Designing a minibinder against a bacterial CsbD family protein

An isoleucine sits at the heart of this site on a bacterial CsbD family protein, offering a hydrophobic surface among charged and polar neighbours. An 89-residue minibinder meets it with its second and fourth helices. Nothing here comes from measurement; every structure and effect is predicted.

Target sequence: MNTDVVQGRWNEIRGSVKANWNKLTDDDLNEIAGRLHELEGHLQNRYGWPRAEARDSVSIFLRSIKL

Starting binder sequence: SDDSLEEIEARFEKAFNAAKDPNAPSSARSALYRAFYRLFDAYEAAGDKEAIKKLLEKIKKQYKEAKKQGNEEGIPLFKQLANFLEANQ

Backbone model:
């Protein structure tokens, strides 16, 4: 799934994002605005994950929501 | 050369046991994601829906265990693996 699809449907999926990663705040979600690289960066910050783990977490989430 | 299903299962089991530890390093969780996809793909390719159901039950059990342990890193990990299986069965 590419970043354009996520950006175009952000309002549909942001609730699922917050439910999946409960350390993300509404301000985080507003800053992310559906951009996958921003999501990875905010996860690194909130969870203290290396980039690779944040990427793994995002990858499996996107495969689960079937946009 | 392709790995056998037995090798794929063994690699998953090893990664699963390492990653479920509340003190597991990030590299152990990353290894579990990779081993998990490989195992799921092997079961799906075989059409083995029962193996996928058993895998889901194992993951859901570990999610509950992670919550009981206060395993902050395991909670999102096992939740996401279970969500993936539910979405793809």
């Amino acid at each position: 799934m590419n970043t354009d699809v996520v950006q175009g449907r952000w309002n549909e999926i942001r609730g699922s994002v917050k439910a999946n990663w409960n350390k993300l705040t509404d301000d985080d979600l507003n800053e992310i605005a559906g951009r996958l690289h921003e999501l990875e960066g905010h996860l690194q910050n909130r969870y203290g994950w290396p980039r690779a783990e944040a990427r793994d977490s995002v990858s499996i989430f996107l495969r689960s929501i079937k946009l | 050369s392709d790995d056998s299903l037995e090798e794929i299962e063994a690699r998953f089991e090893k990664a699963f046991n390492a990653a479920k530890d509340p003190n597991a390093p990030s590299s152990a969780r990353s290894a579990l994601y990779r081993a998990f996809y490989r195992l799921f793909d092997a079961y799906e390719a075989a059409g083995d829906k029962e193996a996928i159901k058993k895998l889901l039950e194992k993951i859901k059990k570990q999610y509950k265990e992670a919550k009981k342990q206060g395993n902050e890193e395991g909670i999102p990990l096992f939740k996401q693996l279970a969500n993936f299986l539910e979405a793809n069965q």

That isoleucine is the target's Ile60, surrounded at the start by binder residues Tyr33, Phe36, Tyr37, Gln80 and Phe84. Each trial mutates the working design, meaning the best binder so far, and is judged against it.

Trial 1. Is Y37W a gain, a loss or neutral for binding? Tyr37, in binder helix 2, rests against target Ile60 and Arg63 and hydrogen-bonds to the Ile60 backbone.

Prediction: A loss. Tryptophan keeps both neighbours, and binder Tyr33 now reaches target Ser57, but the backbone hydrogen bond disappears. The larger ring probably offers too little in exchange. Tyr37 stays.

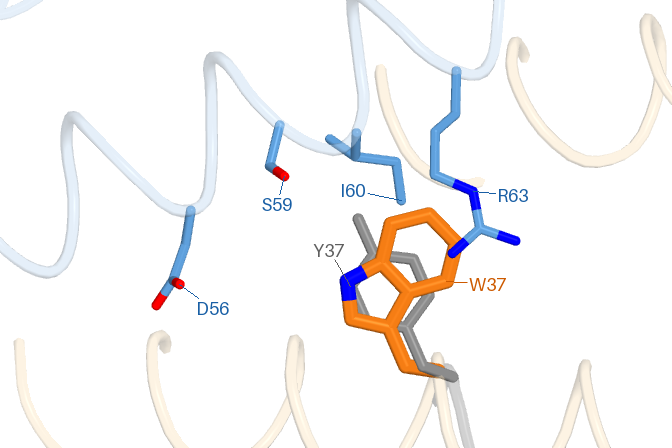
Y37W near target Asp56, Ser59, Ile60 and Arg63, with the old side chain gray, the new one orange and target residues blue. These views use one predicted model apiece and draw its polar contacts as dashes; only those that persist from model to model count as bonds in the text.

Trial 2. Phe36, in binder helix 2, lies against target Ile60. What happens to binding with F36R?

Prediction: Binding decreases sharply, and the variant has no reliable placement on the target. A charged side chain is probably a poor partner for isoleucine, so Phe36 remains.

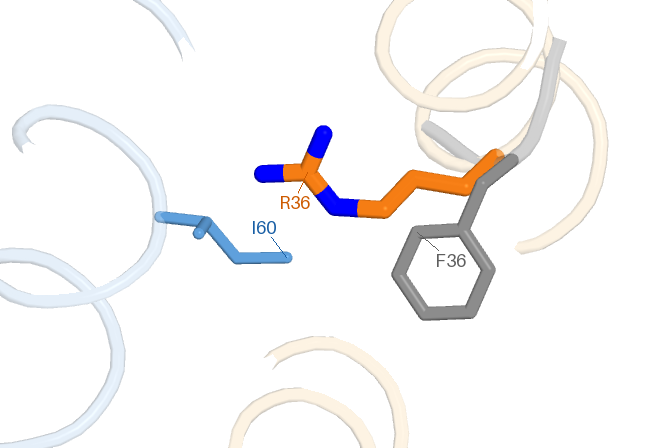
F36R beside target Ile60, overlaid on the earlier design's pose.

Trial 3. Does N83D/N88D help, hurt or make no difference? In binder helix 4, Asn83 grazes target Asn20 and Ser64, and Asn88 grazes target Arg63.

Prediction: It hurts badly and is dropped. Asp83 has no steady partner, and Asp88 only brushes target Lys66. Binder Lys79 loses its hydrogen bond to the backbone of target Ala19, although binder Tyr33 and Arg34 gain contacts with target Ser57 and Asp56. This trial cannot separate the two mutations.

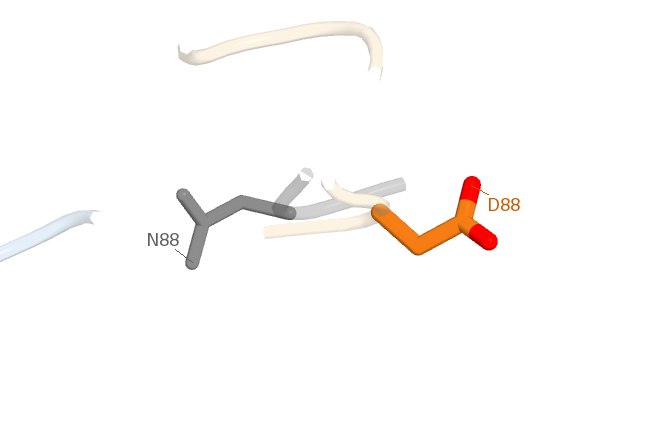
N88D, with the old binder overlaid on the new pose and no target residue near enough to draw.

Trial 4. Ala87, in binder helix 4, sits against target Ser64. Is A87H a gain, a loss or neutral?

Prediction: A large loss, with no dependable bound arrangement. The histidine ring may not fit where a methyl group does. Ala87 stays.

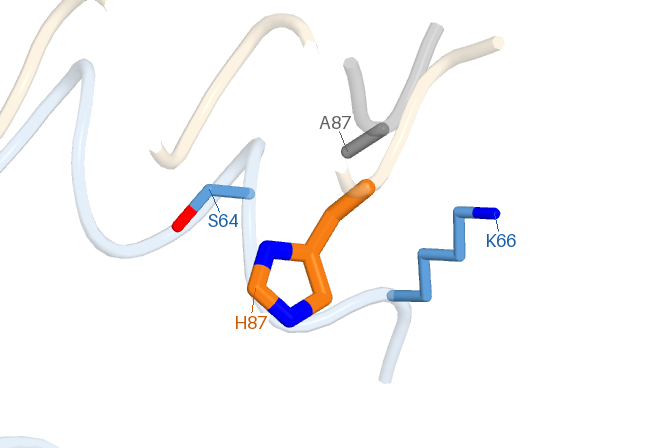
A87H near target Ser64 and Lys66.

Trial 5. What happens to binding with Q80A? Gln80, in binder helix 4, contacts target Asn20, Ser57 and Ile60, and hydrogen-bonds to both the side chain and backbone of Ser57.

Prediction: Binding decreases. Alanine only just reaches Asn20 and Ile60, and the missing hydrogen bonds and packing are the likely cost. Gln80 is retained.

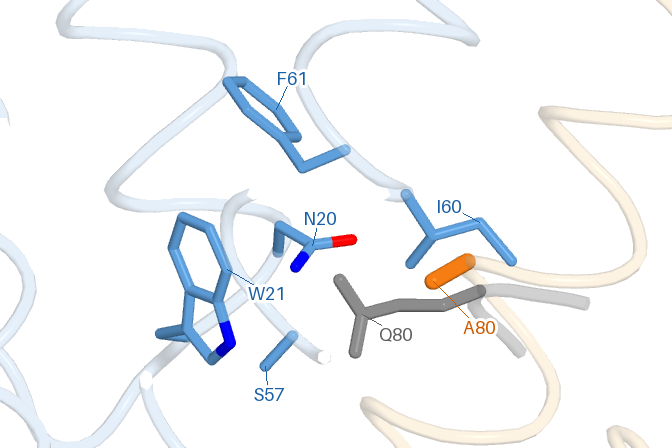
Q80A among target Asn20, Trp21, Ser57, Ile60 and Phe61.

Trial 6. Does D41W/Q80H help, hurt or make no difference? Asp41, in binder helix 2, lightly touches target Arg63, while binder Gln80 holds target Ser57.

Prediction: It hurts greatly and is discarded. The complex is too uncertain for its contacts to be read. Losing glutamine plausibly contributes, given Q80A, but the tryptophan may matter too.

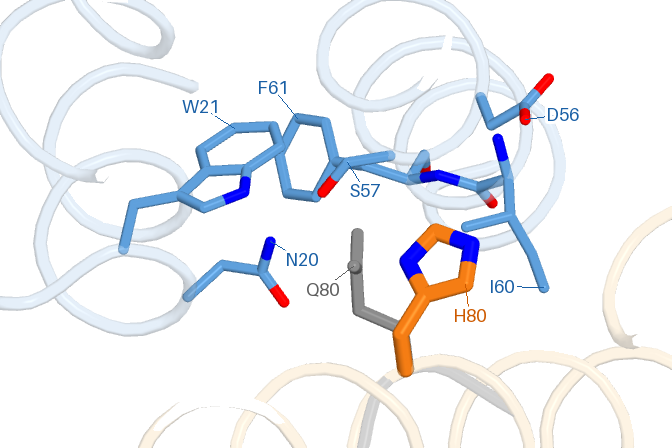
Q80H near target Asn20, Ser57 and Ile60, overlaid on the earlier design's pose.

Trial 7. Binder Tyr37 still contacts target Ile60 and Arg63 and bonds to the Ile60 backbone. Is Y37D a gain, a loss or neutral?

Prediction: A gain. Aspartate gives up the hydrogen bond but touches both residues and forms a salt bridge with Arg63. Binder Tyr33 adds packing and a hydrogen bond to target Ser57, and binder Arg34 pairs with target Asp56. Charge pairing may supply the compensation that tryptophan lacks. Y37D enters the working design.

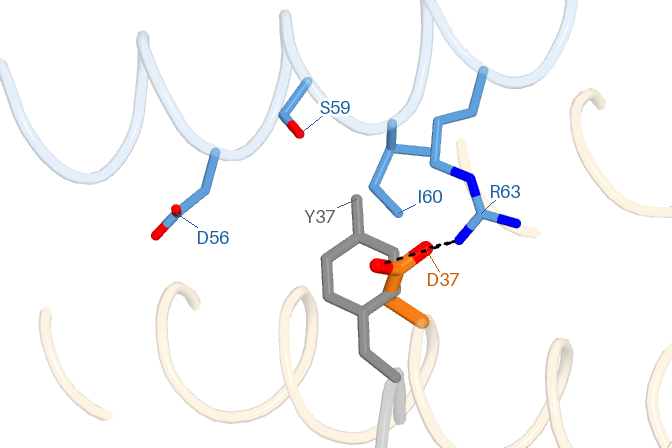
Y37D near target Asp56, Ser59, Ile60 and Arg63.

Trial 8. Ala46, in binder helix 2, has no lasting contact with the target. What happens to binding with A46L?

Prediction: Binding stays about the same. Leucine finds no partner either, presumably because the position lies outside the interface. The mutation is not kept.

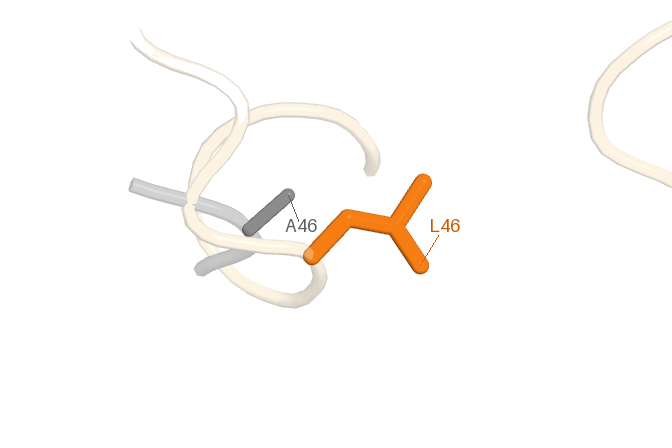
A46L, with no target residue near enough to draw.

Trial 9. Does I75V/P76V help, hurt or make no difference? In binder helix 4, Ile75 has no steady target contact, while Pro76 leans on target Tyr47 and Trp49.

Prediction: It helps, and both mutations join the working design. Val75 remains out of contact, and Val76 touches only Trp49, so the contacts do not explain the gain. Replacing proline might steady the helix, but neither mutation is tested alone.

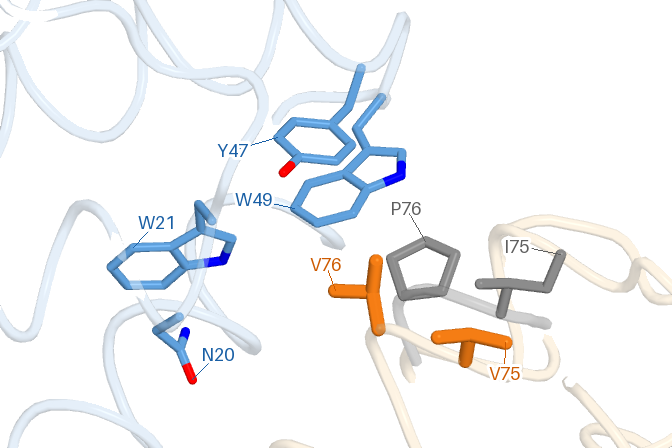
I75V/P76V near target Asn20, Trp21, Tyr47 and Trp49.

Trial 10. Is F84L/N88L a gain, a loss or neutral? In binder helix 4, Phe84 covers target Ile60, Arg63 and Ser64, and Asn88 skims the last two.

Prediction: Neutral, so neither is adopted. Leu84 keeps the same partners and Leu88 brushes Arg63. Binder Val76 gains target Tyr47, while binder Asp37 leaves Ile60. Binder Glu73 loses its hydrogen bond to target Trp49 but escapes the like charge of target Glu53. These shifts may roughly cancel.

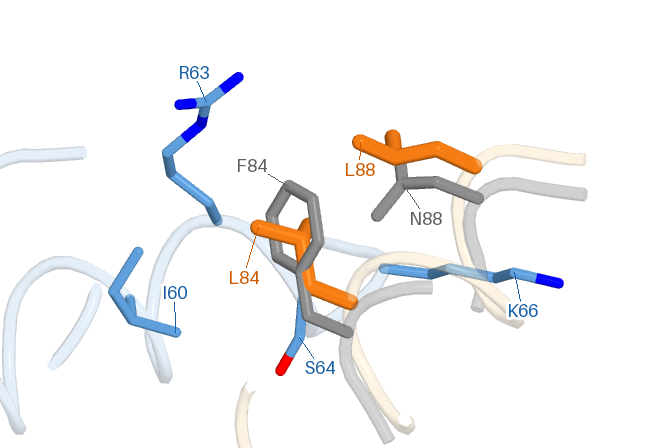
F84L/N88L near target Ile60, Arg63, Ser64 and Lys66.

Trial 11. In the working design, Asp41 now forms a salt bridge with target Arg63. What happens to binding with D41E?

Prediction: Binding increases, and D41E is carried forward. Yet Glu41 has no steady target contact. Binder Phe84 gains a backbone hydrogen bond with target Ser64, while the binder loses Tyr33's hydrogen bond to Ser57, Arg34's salt bridge to Asp56 and Asp37's packing against Ile60. The contacts offer no clear explanation.

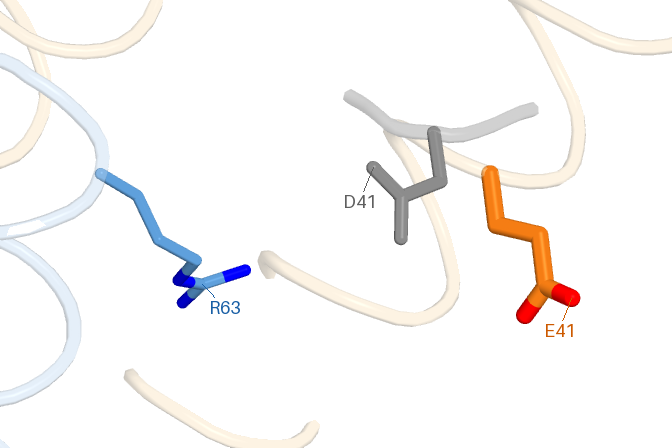
D41E beside target Arg63.

Trial 12. Glu72, in binder helix 4, makes a salt bridge with target Lys23. Does E72D help, hurt or make no difference?

Prediction: It makes little difference. Aspartate keeps the bridge and also rests against the lysine, suggesting that either acid serves. Glu72 stays.

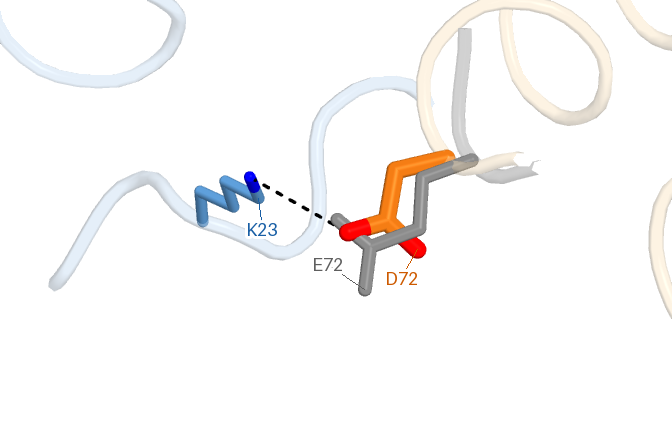
E72D beside target Lys23.

Trial 13. Is Y33N/Q80H a gain, a loss or neutral? Tyr33, in binder helix 2, spans target Asp56, Ser57 and Ile60, and binder Gln80 hydrogen-bonds to the same serine.

Prediction: A large loss, leaving no trustworthy model of the complex. Changing both probably disrupts the centre of the interface, though their shares are unknown. Neither is kept.

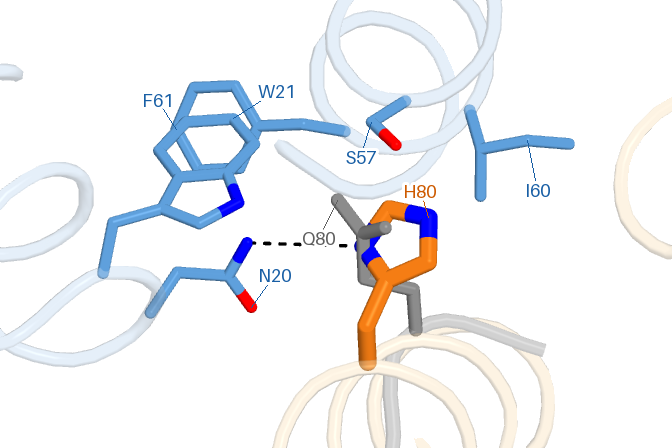
Q80H among target Asn20, Trp21, Ser57, Ile60 and Phe61.

Trial 14. Binder Asn83 makes only glancing contact with target Asn20 and Ser64. What happens to binding with N83D alone?

Prediction: Binding stays roughly level, and the working design is unchanged. Asp83 just brushes Ser64. This points to N88D, or the two acids together, as the problem in trial 3, although the surrounding design has since changed.

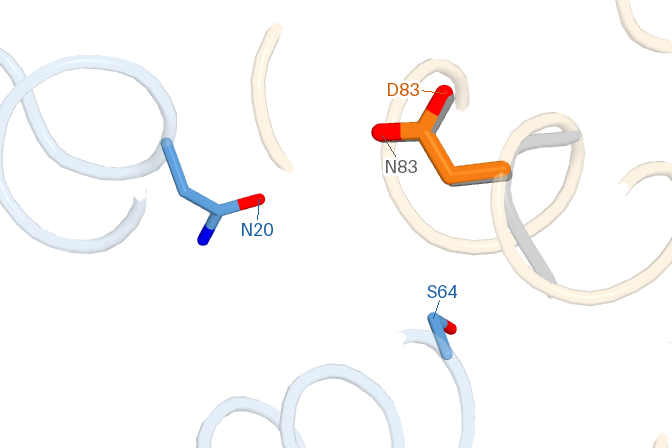
N83D near target Asn20 and Ser64.

Trial 15. Does S26N/Y33N help, hurt or make no difference? Ser26, in binder helix 2, touches target Pro50 and hydrogen-bonds to target Glu53. Binder Tyr33 lies across target Asp56, Ser57 and Ile60.

Prediction: It hurts severely and is dropped, with the binder's position left uncertain. Both variants containing Y33N fare poorly, which suggests that the ring matters, but neither isolates it.

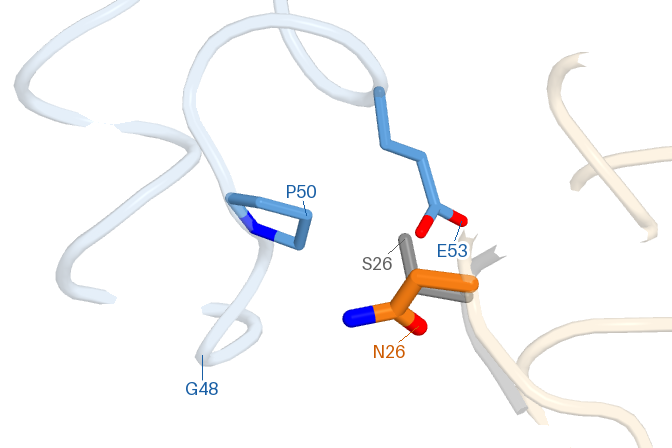
S26N near target Gly48, Pro50 and Glu53.

Trial 16. Arg29, in binder helix 2, lies against target Glu53 and forms a salt bridge with it. Is R29Q a gain, a loss or neutral?

Prediction: A large loss. Glutamine still touches Glu53 but cannot pair with its charge, and binder Phe84 loses its backbone bond to target Ser64. The positive charge appears important, so Arg29 remains.

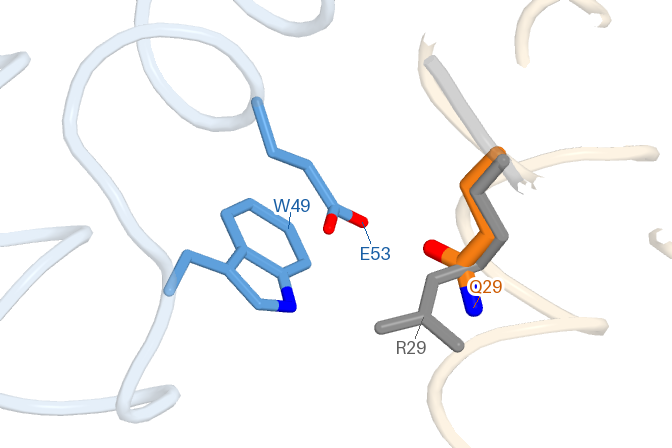
R29Q near target Trp49 and Glu53.

Trial 17. What happens to binding when A87D replaces the binder alanine that rests on target Ser64?

Prediction: Binding decreases steeply. Asp87 still meets Ser64 and adds a backbone hydrogen bond with target Lys66, while binder Phe84 trades its bond to Ser64 for simple packing. Together with A87H, this suggests a spot suited to a small nonpolar side chain. Alanine stays.

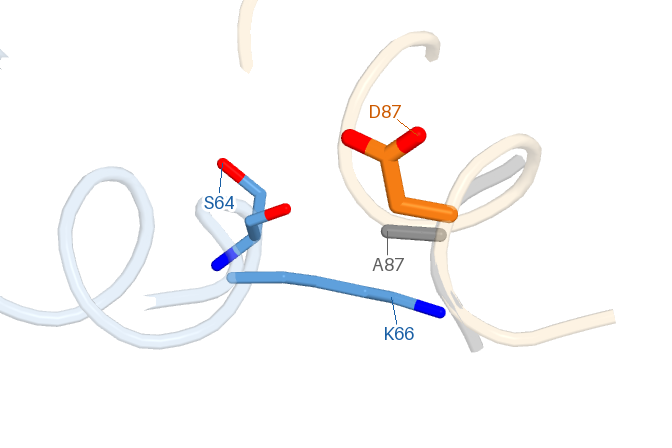
A87D near target Ser64 and Lys66.

Trial 18. Binder Gln80 sits among target Asn20, Ser57 and Ile60, hydrogen-bonded to the serine. Does Q80M help, hurt or make no difference?

Prediction: It hurts greatly and is not kept. Methionine contacts target Trp21, Ser57, Ile60 and Phe61 but makes no hydrogen bonds. Binder Phe84 also loses its bond to target Ser64, though binder Arg34 and Val76 gain contacts with target Asp56 and Trp49. As with alanine, losing glutamine's polar bonds is the likely cost.

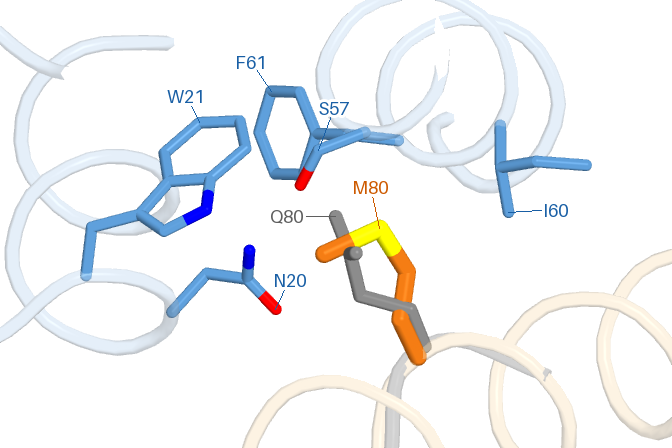
Q80M among target Asn20, Trp21, Ser57, Ile60 and Phe61.

The best design overall carries Y37D/D41E/I75V/P76V. It is predicted to bind far better than the starting design, and its interface is modelled with confidence.

Final binder sequence: SDDSLEEIEARFEKAFNAAKDPNAPSSARSALYRAFDRLFEAYEAAGDKEAIKKLLEKIKKQYKEAKKQGNEEGVVLFKQLANFLEANQ

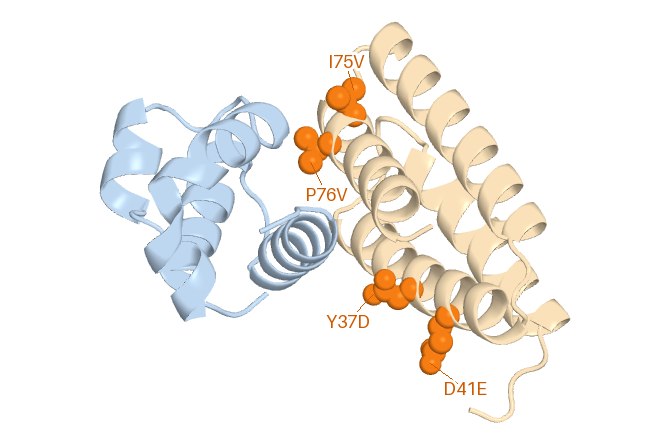
The whole final complex, with the target pale blue, the binder pale orange and side chains that differ from the start as orange spheres.

The predictions favor a binder that covers target Ile60 with hydrophobic side chains, here Tyr33, Phe36 and Phe84, with leucine tolerated at 84 alongside N88L. Within that patch they favor glutamine at 80, hydrogen-bonded to target Ser57, and at its edge a small alanine at 87 against target Ser64. Matching charges surround it: binder Arg29 for target Glu53, binder Asp37 for target Arg63, and either acid at 72 for target Lys23. Glu41 and the Val75/Val76 pair are also favored in the binder, for reasons the contacts leave open.

The predictions argue against arginine at 36, tryptophan at 37, removing the charge at 29, giving up the hydrogen bonds at 80, and larger polar side chains at 87. On the weaker evidence of paired mutations, they also discourage asparagine at 33 and acids at both 83 and 88.